# A nanobody against a PemK/MazF family toxin

## The starting design and its footprint

The target was a PemK/MazF family toxin from a type II toxin-antitoxin system of Micrococcales, and the binder was a nanobody (VHH).

Target sequence: MTTMPDPQPGELWWAYLDPAVGCEQGGRRPIVVISSRRYLKTVDTLLISVPVTSVDRGWPNHVPLTGQSDVVGWAVTEQPRVLSRDRLSTPAGQVSTECLKLIRQWVHESVSD

Starting nanobody: QVQLQESGGGSVQAGGSLTLSCAASGYTSSILSVGWFRQAPGKENEGVAAISIGTGGTTYADSVKGRFTISRDNAKDTVYLRMNSLKPEDTAIYYCASAVDDGSGINWFDYWGQGTQVTVSS

Here is the predicted structure of the unmutated complex.
């Protein structure tokens, strides 16, 4: 039977996103897991993520990825997205603690007064 | 309809330098960014460096920061990866890849070259 992925906060994963997004070999794109450990433990079928772009647009809320990552790019923090865990393909490393904190700070700015 | 061709691979001793080139052809005006990736034997493909055409912004994997530099020759549709202080663990097939304007606003590397071998001996 299919083993569901067990993503952790700050991990990078290759994920299958909507077909409207351009794709190579099945449409995989990198995402950063921003869900807390508590969320991931409680909600075992979903995760909250931000997508990664390979294009630097010079915007302060597009956070360059740092850490032990196989992915080079920028986290698009204004476009957080809930994904089913079955969209995750393979792990691609982990962003640094500082990088995750900055990504979450920008997302928090979008959802809190 | 973007084609990429790498060149400049080869064998060097540890501590040495190489410069890889990635020449683009076809609809090169659609290219938004170019990146270098590598795959060592028995390992997953990993990103090495990327450059955004519009801003010139660069990003690097932590394992190559301070040793590798990505740059672009605007006149030639060519992107370079200058690799200094090479180590045996840099041994890999190196690929360039491009992300093109597809209207989505979130772009990833969909067009890939054939790869060039870099071998670093101790």
């Amino acid at each position: 039977m299919t083993t569901m992925p067990d993503p952790q906060p700050g991990e990078l994963w290759w994920a299958y996103l909507d077909p409207a997004v351009g794709c190579e070999q099945g449409g995989r794109r990198p995402i950063v897991v921003i869900s807390s450990r508590r969320y991931l433990k409680t909600v075992d079928t979903l995760l909250i993520s931000v997508p990664v772009t390979s294009v630097d647009r010079g915007w302060p809320n597009h956070v360059p990825l740092t850490g032990q990552s196989d992915v080079v790019g920028w986290a698009v923090t204004e476009q957080p997205r809930v994904l089913s865990r079955d969209r995750l393909s393979t792990p691609a490393g982990q962003v640094s603690t500082e990088c995750l904190k900055l990504i979450r700070q920008w997302v928090h700015e979008s959802v809190s007064d | 309809q973007v084609q990429l061709q790498e060149s400049g691979g080869g064998s060097v001793q540890a501590g040495g330098s190489l410069t890889l080139s990635c020449a683009a052809s076809g609809y090169t005006s659609s290219i938004l960014s170019v990146g270098w990736f590598r795959q060592a034997p028995g390992k997953e493909n990993e990103g090495v460096a990327a450059i955004s055409i519009g801003t010139g912004g660069t990003t690097y994997a932590d394992s190559v920061k301070g040793r590798f530099t990505i740059s672009r020759d605007n006149a030639k549709d060519t992107v370079y990866l200058r690799m200094n202080s090479l180590k045996p663990e840099d041994t890999a097939i190196y690929y360039c890849a491009s992300a093109v304007d597809d209207g989505s606003g979130i772009n990833w590397f969909d067009y890939w070259g054939q790869g060039t071998q870099v071998t670093v001996s101790s």

Residues are numbered sequentially along each chain, without an antibody numbering scheme. All structures here were computer predictions, and every outcome was calculated from the modelled interface rather than measured.

The starting nanobody gathered its three CDR loops around the target's Thr53 to Arg57 stretch. In CDR1, Leu32 and Ser33 rested on target Val55, and Ser33 hydrogen-bonded to target Ser54. In CDR2, Ser52 and Thr55 hydrogen-bonded to target Asp56, while Thr59 lay against target Val72 and Trp74. CDR3 ran along the target from Gly105 to Asp110, with Trp108 on a patch that included target Trp14, Arg29 and Pro30. At the edge, framework residues Glu46 and Gly47 met target Asp70.

Each round mutated the best design so far and was compared with it.

## CDR3 along target Thr53 to Val55

Round 1 introduced Asn107Leu/Asp110Thr, and predicted affinity increased greatly. Binder Asn107 had used its backbone to bond with target Thr53 and Ser54, while touching Val55 and hydrogen-bonding to Arg57. Leucine kept the backbone bonds to Ser54 and the Val55 contact but lost the other links. Binder Asp110 had touched target Cys23 and formed a salt bridge with Arg29, whereas threonine made no lasting contact. Elsewhere, binder Ala50 reached target Val72, and several hydrogen bonds disappeared.

The design thus improved while shedding polar contacts. A nonpolar neighbor may have suited target Val55 better, but neither mutation was tested alone. Both were carried forward.

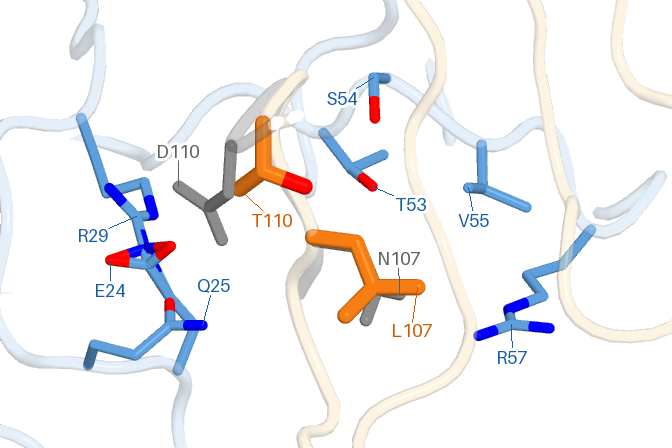
Asn107Leu/Asp110Thr near target Arg29, Ser54, Val55 and Arg57, with old side chains in gray, new ones in orange and target residues in blue. In every panel, a dashed line is a polar contact in that particular model; the text counts only contacts that most of the models share.

In round 2, Ile106Thr/Phe109Tyr made computed binding fall sharply. Binder Ile106 had lain against target Pro51 and Thr53, and Phe109 against target Ser54. The variant could not be placed reliably on the target, leaving no new contacts to interpret. Each mutation added a hydroxyl to a nonpolar side chain, which can be costly where water is excluded, but either could have been responsible.

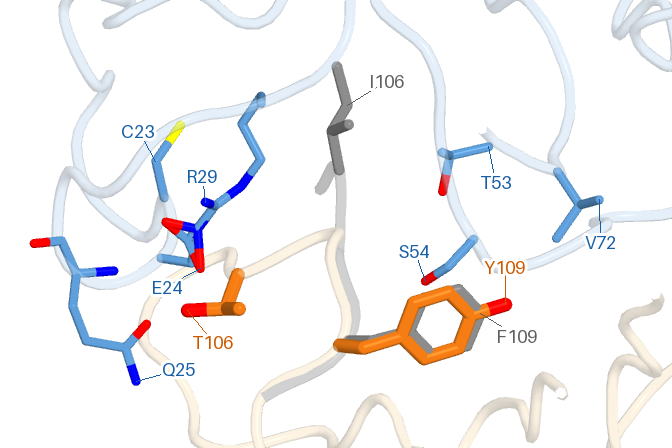
Ile106Thr/Phe109Tyr laid onto the earlier design's pose, near target Arg29, Thr53, Ser54 and Val72.

Round 3 tried Leu107Phe, which outperformed the best design so far in silico. Like leucine, phenylalanine touched target Val55 and bonded to Ser54 through its backbone, and it also restored the backbone bond to target Thr53. Binder Ser33 regained a hydrogen bond to target Ser54, and the backbone of binder Ile106 gained one to target Arg29. The broad ring may have seated the loop more favorably, helping nearby polar groups line up. Phe107 was kept.

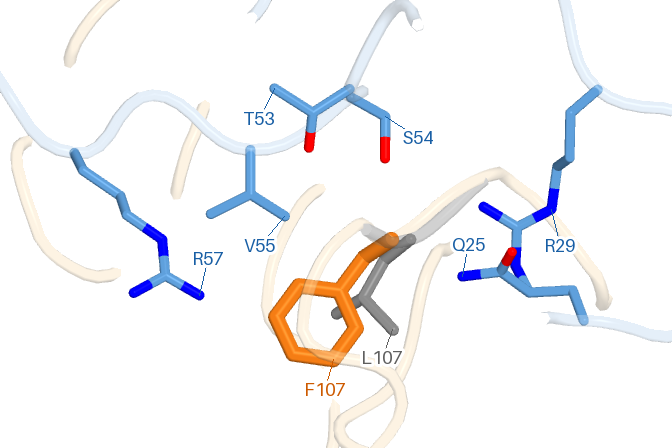
Leu107Phe beside target Thr53, Ser54, Val55 and Arg57.

Round 4's Trp108Leu was expected to reduce affinity severely. The binder's tryptophan had spanned target Trp14, Arg29, Pro30, Val52, Thr53, Ser54 and Val71. With leucine, the model found no convincing arrangement of the complex. Leucine is hydrophobic too, but it probably lacked the reach and flat face needed to cover this patch.

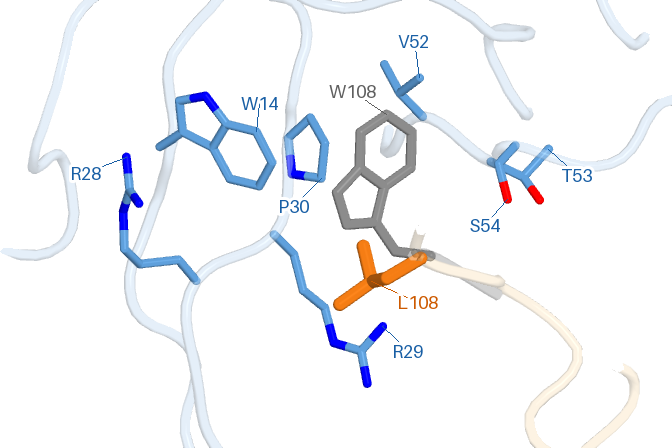
Trp108Leu among target Trp14, Arg29, Pro30, Val52, Thr53 and Ser54.

## The flanking loops and the aromatic side chains of CDR3

With Thr55His/Ser104Thr in round 5, predicted affinity decreased. In the binder's CDR2, histidine preserved the threonine's hydrogen bond to target Asp56 and its contact with Arg57, and additionally reached Gly58. Binder position 104, in CDR3, only grazed target Arg29 before and after. These contacts did not explain the decline.

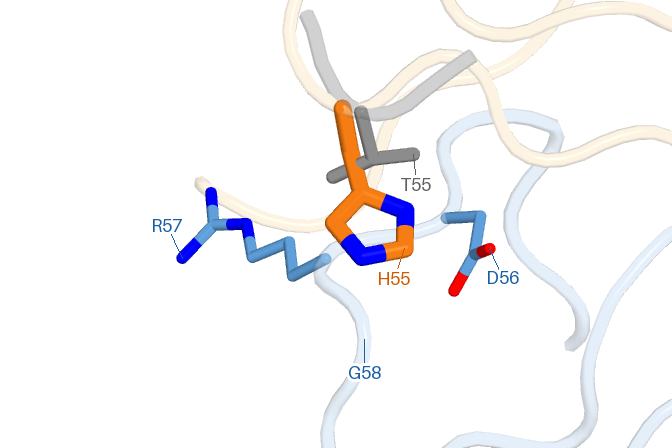
Thr55His beside target Asp56, Arg57 and Gly58.

Round 6 combined Ser33Ala/Val100Thr, and the design underperformed by a wide margin in silico. Binder Ser33 had hydrogen-bonded to both the backbone and side chain of target Ser54 while touching Val55. Binder Val100 had no persistent target contact. The variant's placement was uncertain. Removing the serine hydroxyl was a plausible cause, although a change at position 100 could also have disturbed the shape of CDR3.

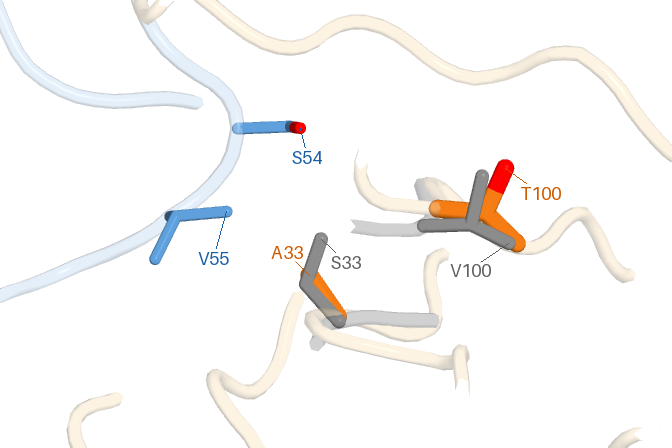
Ser33Ala/Val100Thr, with target Ser54 and Val55.

Phe109Val, in round 7, sent computed binding far down. Binder Phe109 had only target Ser54 as a partner, yet replacing it left no dependable model of the complex. The ring may also have supported CDR3 from within the nanobody, a job the smaller, branched valine could not do. A short list of target contacts did not make a residue expendable.

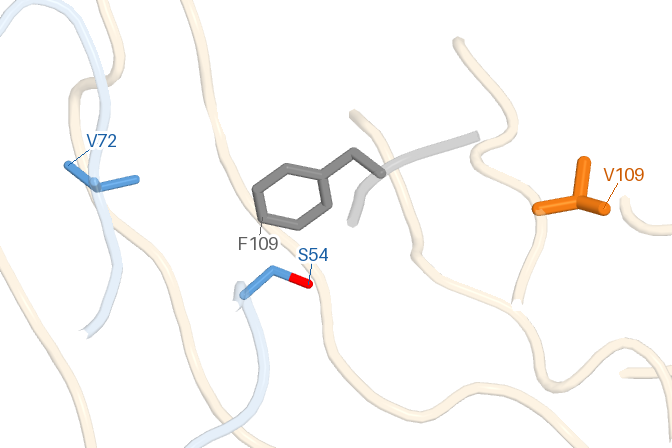
Phe109Val laid onto the earlier design's pose, near target Ser54 and Val72.

Round 8 paired Thr59Phe/Trp108Tyr, and the result was expected to reduce affinity. At binder position 59, phenylalanine kept target Val72 but exchanged Trp74 for Leu65. At binder position 108, tyrosine retained target Trp14, Pro30, Ser54 and Val71, lost Arg29, Val52 and Thr53, and added a hydrogen bond to the Val72 backbone. Binder Phe37 also reached target Val72, while binder Glu46 left target Asp70 and binder Thr55 lost its bond to target Asp56. The changes were widespread, and this round alone could not separate the two mutations.

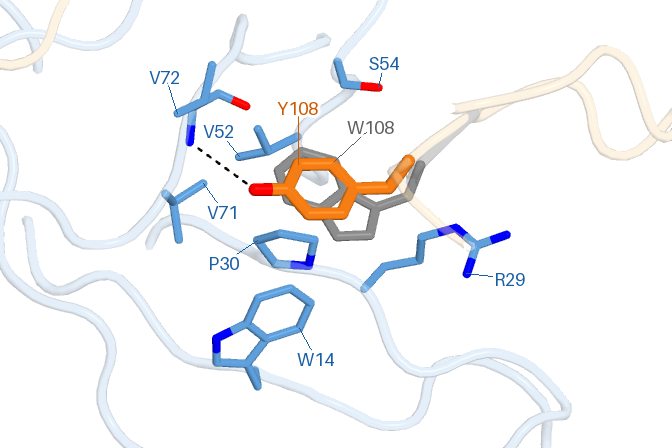
Trp108Tyr among target Trp14, Arg29, Pro30, Ser54, Val71 and Val72.

Predicted affinity dropped steeply in round 9 with Ile106Arg/Phe107Ile. Binder Ile106 had nestled against target Pro51, Thr53, Val76 and Gln79, with a backbone bond to Arg29. Arginine traded all of this for a salt bridge to target Asp18. At binder position 107, isoleucine kept the links to target Ser54 and Val55 but lost the bond to Thr53. The salt bridge apparently could not repay the lost packing, although the missing ring at 107 may have contributed.

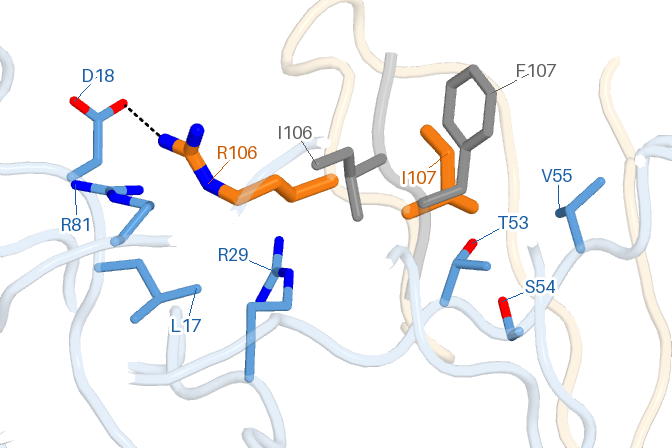
Ile106Arg/Phe107Ile near target Asp18, Arg29, Thr53, Ser54 and Val55.

## CDR1 and CDR2 at target Ser54 to Asp56

Round 10 made Leu32Gly, and computed binding went down substantially. The binder's leucine had leaned on target Val55, which glycine hardly reached. Binder Thr55 lost its bond to target Asp56, and framework Asp62 lost its hold on target Thr66 and Gly67. A new salt bridge between binder Asp102 and target Arg29 did not compensate. Glycine probably both uncovered a hydrophobic surface and loosened CDR1.

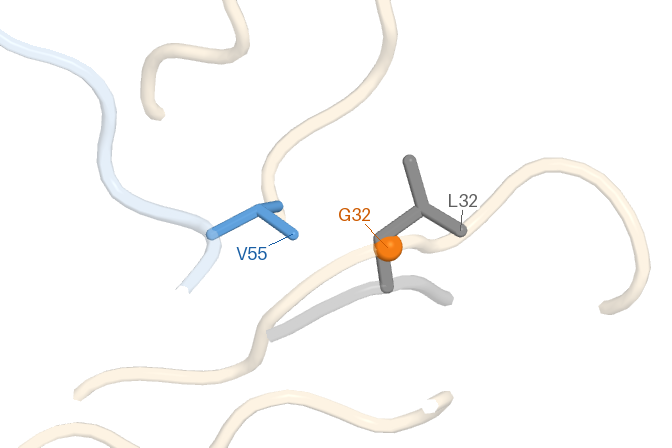
Leu32Gly beside target Val55.

In round 11, Ser52Thr/Asp102Phe underperformed heavily in silico. At binder position 52, threonine touched target Asp56 and bonded to its backbone just as serine had. Binder position 102 went from brushing target Arg29 to brushing Cys23. Nearby, binder Thr55 lost its links to target Asp56 and Arg57. The added methyl group may have crowded CDR2, or the phenylalanine may have been left exposed, but the pair could not distinguish these explanations.

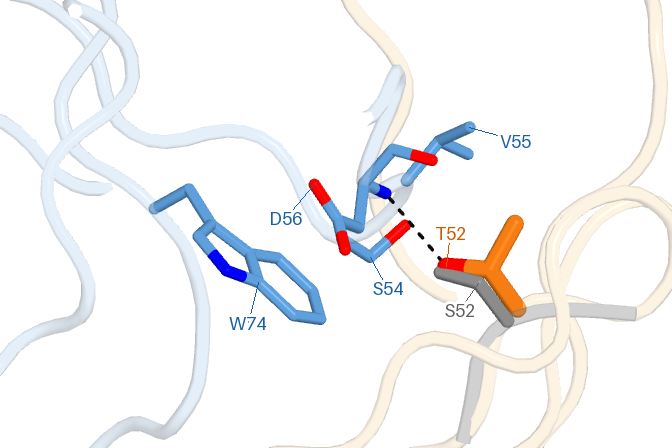
Ser52Thr near target Ser54, Val55, Asp56 and Trp74.

Ser33Asp followed in round 12, with a large decrease in predicted affinity. The binder serine's contacts with target Ser54 and Val55 gave way to a complex with no well-defined arrangement. Aspartate is larger, charged and normally unable to donate a side-chain hydrogen bond. Together with round 6, this suggested that the site called for a small, neutral hydroxyl.

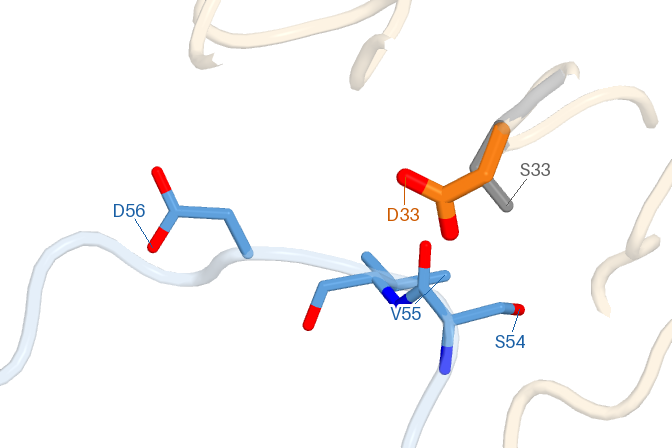
Ser33Asp laid onto the earlier design's pose, near target Ser54, Val55 and Asp56.

## CDR3 around target Arg29

Round 13 tested Trp108His, which was expected to reduce affinity greatly. As with leucine, the binder tryptophan's broad contact around target Trp14 and Pro30 was replaced by no trustworthy pose. Aromatic character alone was evidently insufficient, perhaps because histidine's ring was too small and polar for the patch.

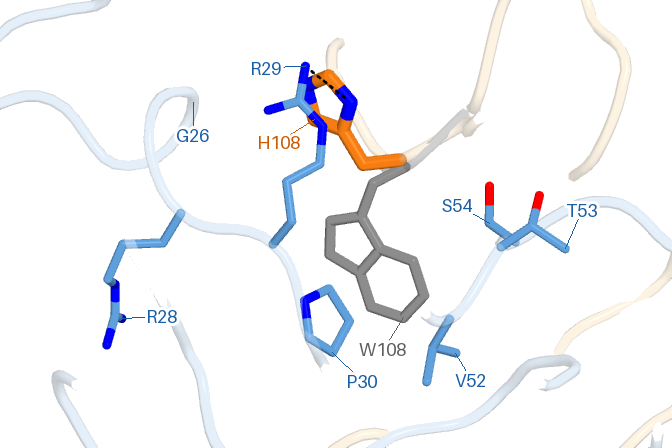
Trp108His near target Arg29, Pro30, Val52, Thr53 and Ser54.

Computed binding went down with Ile106Glu in round 14. The binder's glutamate lay against target Arg29 and formed a salt bridge with it, abandoning the isoleucine's contacts with target Pro51, Thr53, Val76 and Gln79. As in round 9, a charged side chain found a partner but left the original site. Exposed salt bridges compete with water, which may explain why compact nonpolar packing fared better.

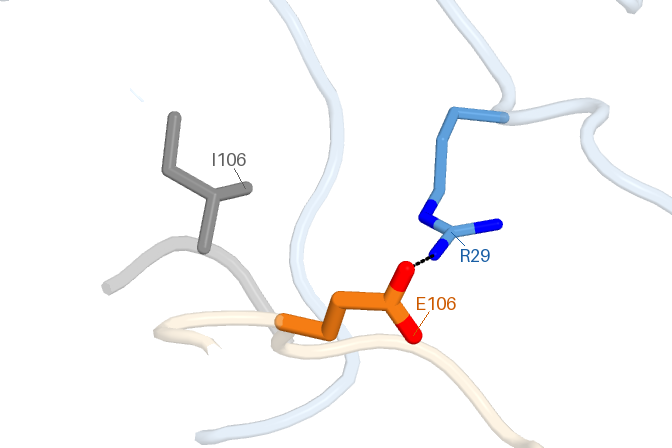
Ile106Glu beside target Arg29, with the old binder laid onto the new pose.

Round 15 brought Phe107Asp, and predicted affinity plunged. The binder's aspartate kept the backbone bonds to target Ser54, touched and hydrogen-bonded to Thr53, and formed salt bridges with Arg29 and Arg57. However, it lost target Val55, and framework contacts with target Asp70 and Thr66 also disappeared. Covering Val55 seemed to be worth more than charge pairing, which carries the cost of stripping water from both partners.

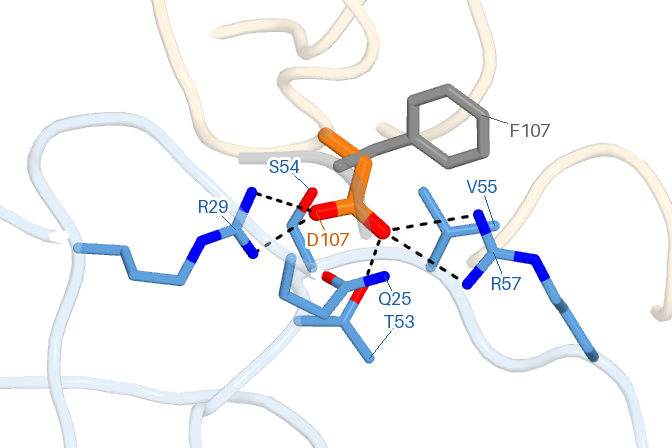
Phe107Asp among target Arg29, Thr53, Ser54, Val55 and Arg57.

In round 16, Trp108Tyr on its own increased predicted affinity. The binder's tyrosine kept target Trp14, Pro30, Val52, Thr53 and Ser54, gave up Arg29 and Val71, and hydrogen-bonded to the Val72 backbone. Binder Asp102 now formed a salt bridge with target Arg29. Unlike leucine or histidine, tyrosine seemed large enough to cover the patch while also reaching a backbone partner. It was carried forward. Because round 8 had differed from this variant only by Thr59Phe, that mutation was the likely cause of the earlier loss.

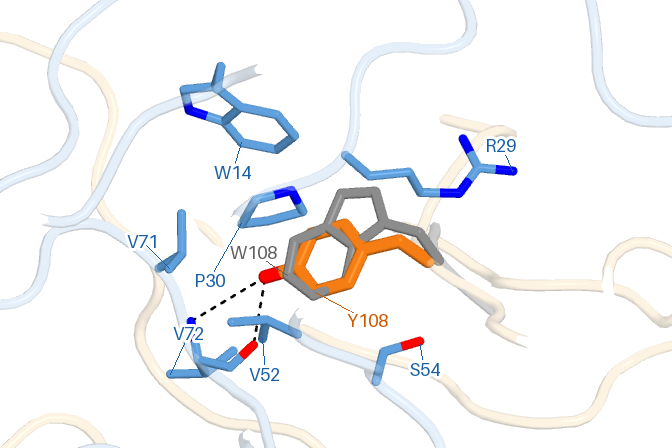
Trp108Tyr with target Trp14, Arg29, Pro30, Val52, Ser54 and Val72.

Round 17 tried Gly103Leu, and computed binding was essentially unchanged. Neither residue at this CDR3 position held a contact with the target, although binder Phe107 lost a backbone bond to target Ser54. With no surface to cover, the added bulk apparently offered little, and glycine stayed.

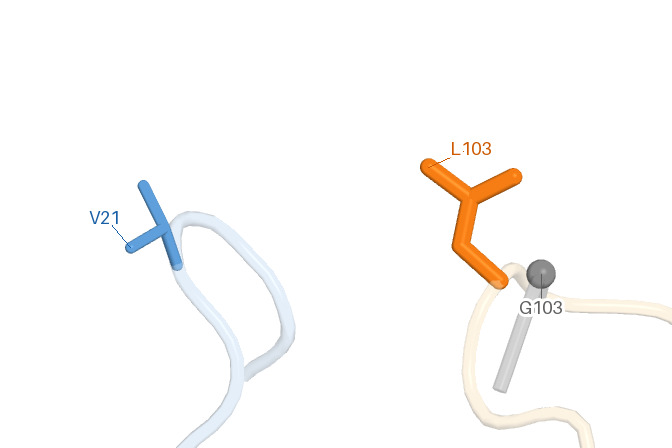
Gly103Leu, with target Val21.

## The whole interface

The best design overall came from round 16 and differed from the start by Asn107Phe/Trp108Tyr/Asp110Thr, all in CDR3. It far outperformed the starting nanobody in silico, and its interface was modelled with confidence.

Final nanobody: QVQLQESGGGSVQAGGSLTLSCAASGYTSSILSVGWFRQAPGKENEGVAAISIGTGGTTYADSVKGRFTISRDNAKDTVYLRMNSLKPEDTAIYYCASAVDDGSGIFYFTYWGQGTQVTVSS

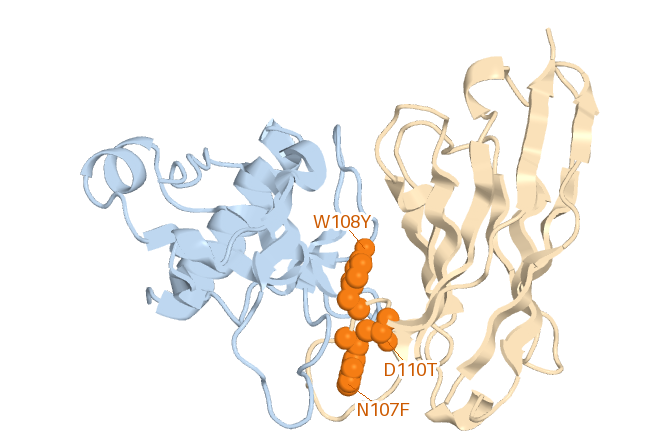
The whole final complex, with the target in pale blue, the binder in pale orange and the side chains that differ from the start as orange spheres.

For this target, the predictions favored a CDR3 whose backbone bonded to target Thr53 and Ser54, surrounded by well-fitted hydrophobic and aromatic side chains. On the binder, that meant isoleucine at 106 against target Pro51, phenylalanine at 107 over target Val55, and phenylalanine at 109 beside target Ser54. Position 108 called for a large aromatic on target Trp14 and Pro30, preferably tyrosine with its bond to the Val72 backbone.

Around this core, the models favored binder Leu32 on target Val55 and the small hydroxyl of binder Ser33 at target Ser54. Small polar residues at binder positions 52, 55 and 59 also looked worth keeping, though that evidence came from paired mutations. The predictions argued against shrinking binder positions 32 or 109, using leucine or histidine at 108, and placing acidic side chains at 33, 106 or 107. Salt bridges to the target's arginines were poor bargains in these models whenever they displaced close packing.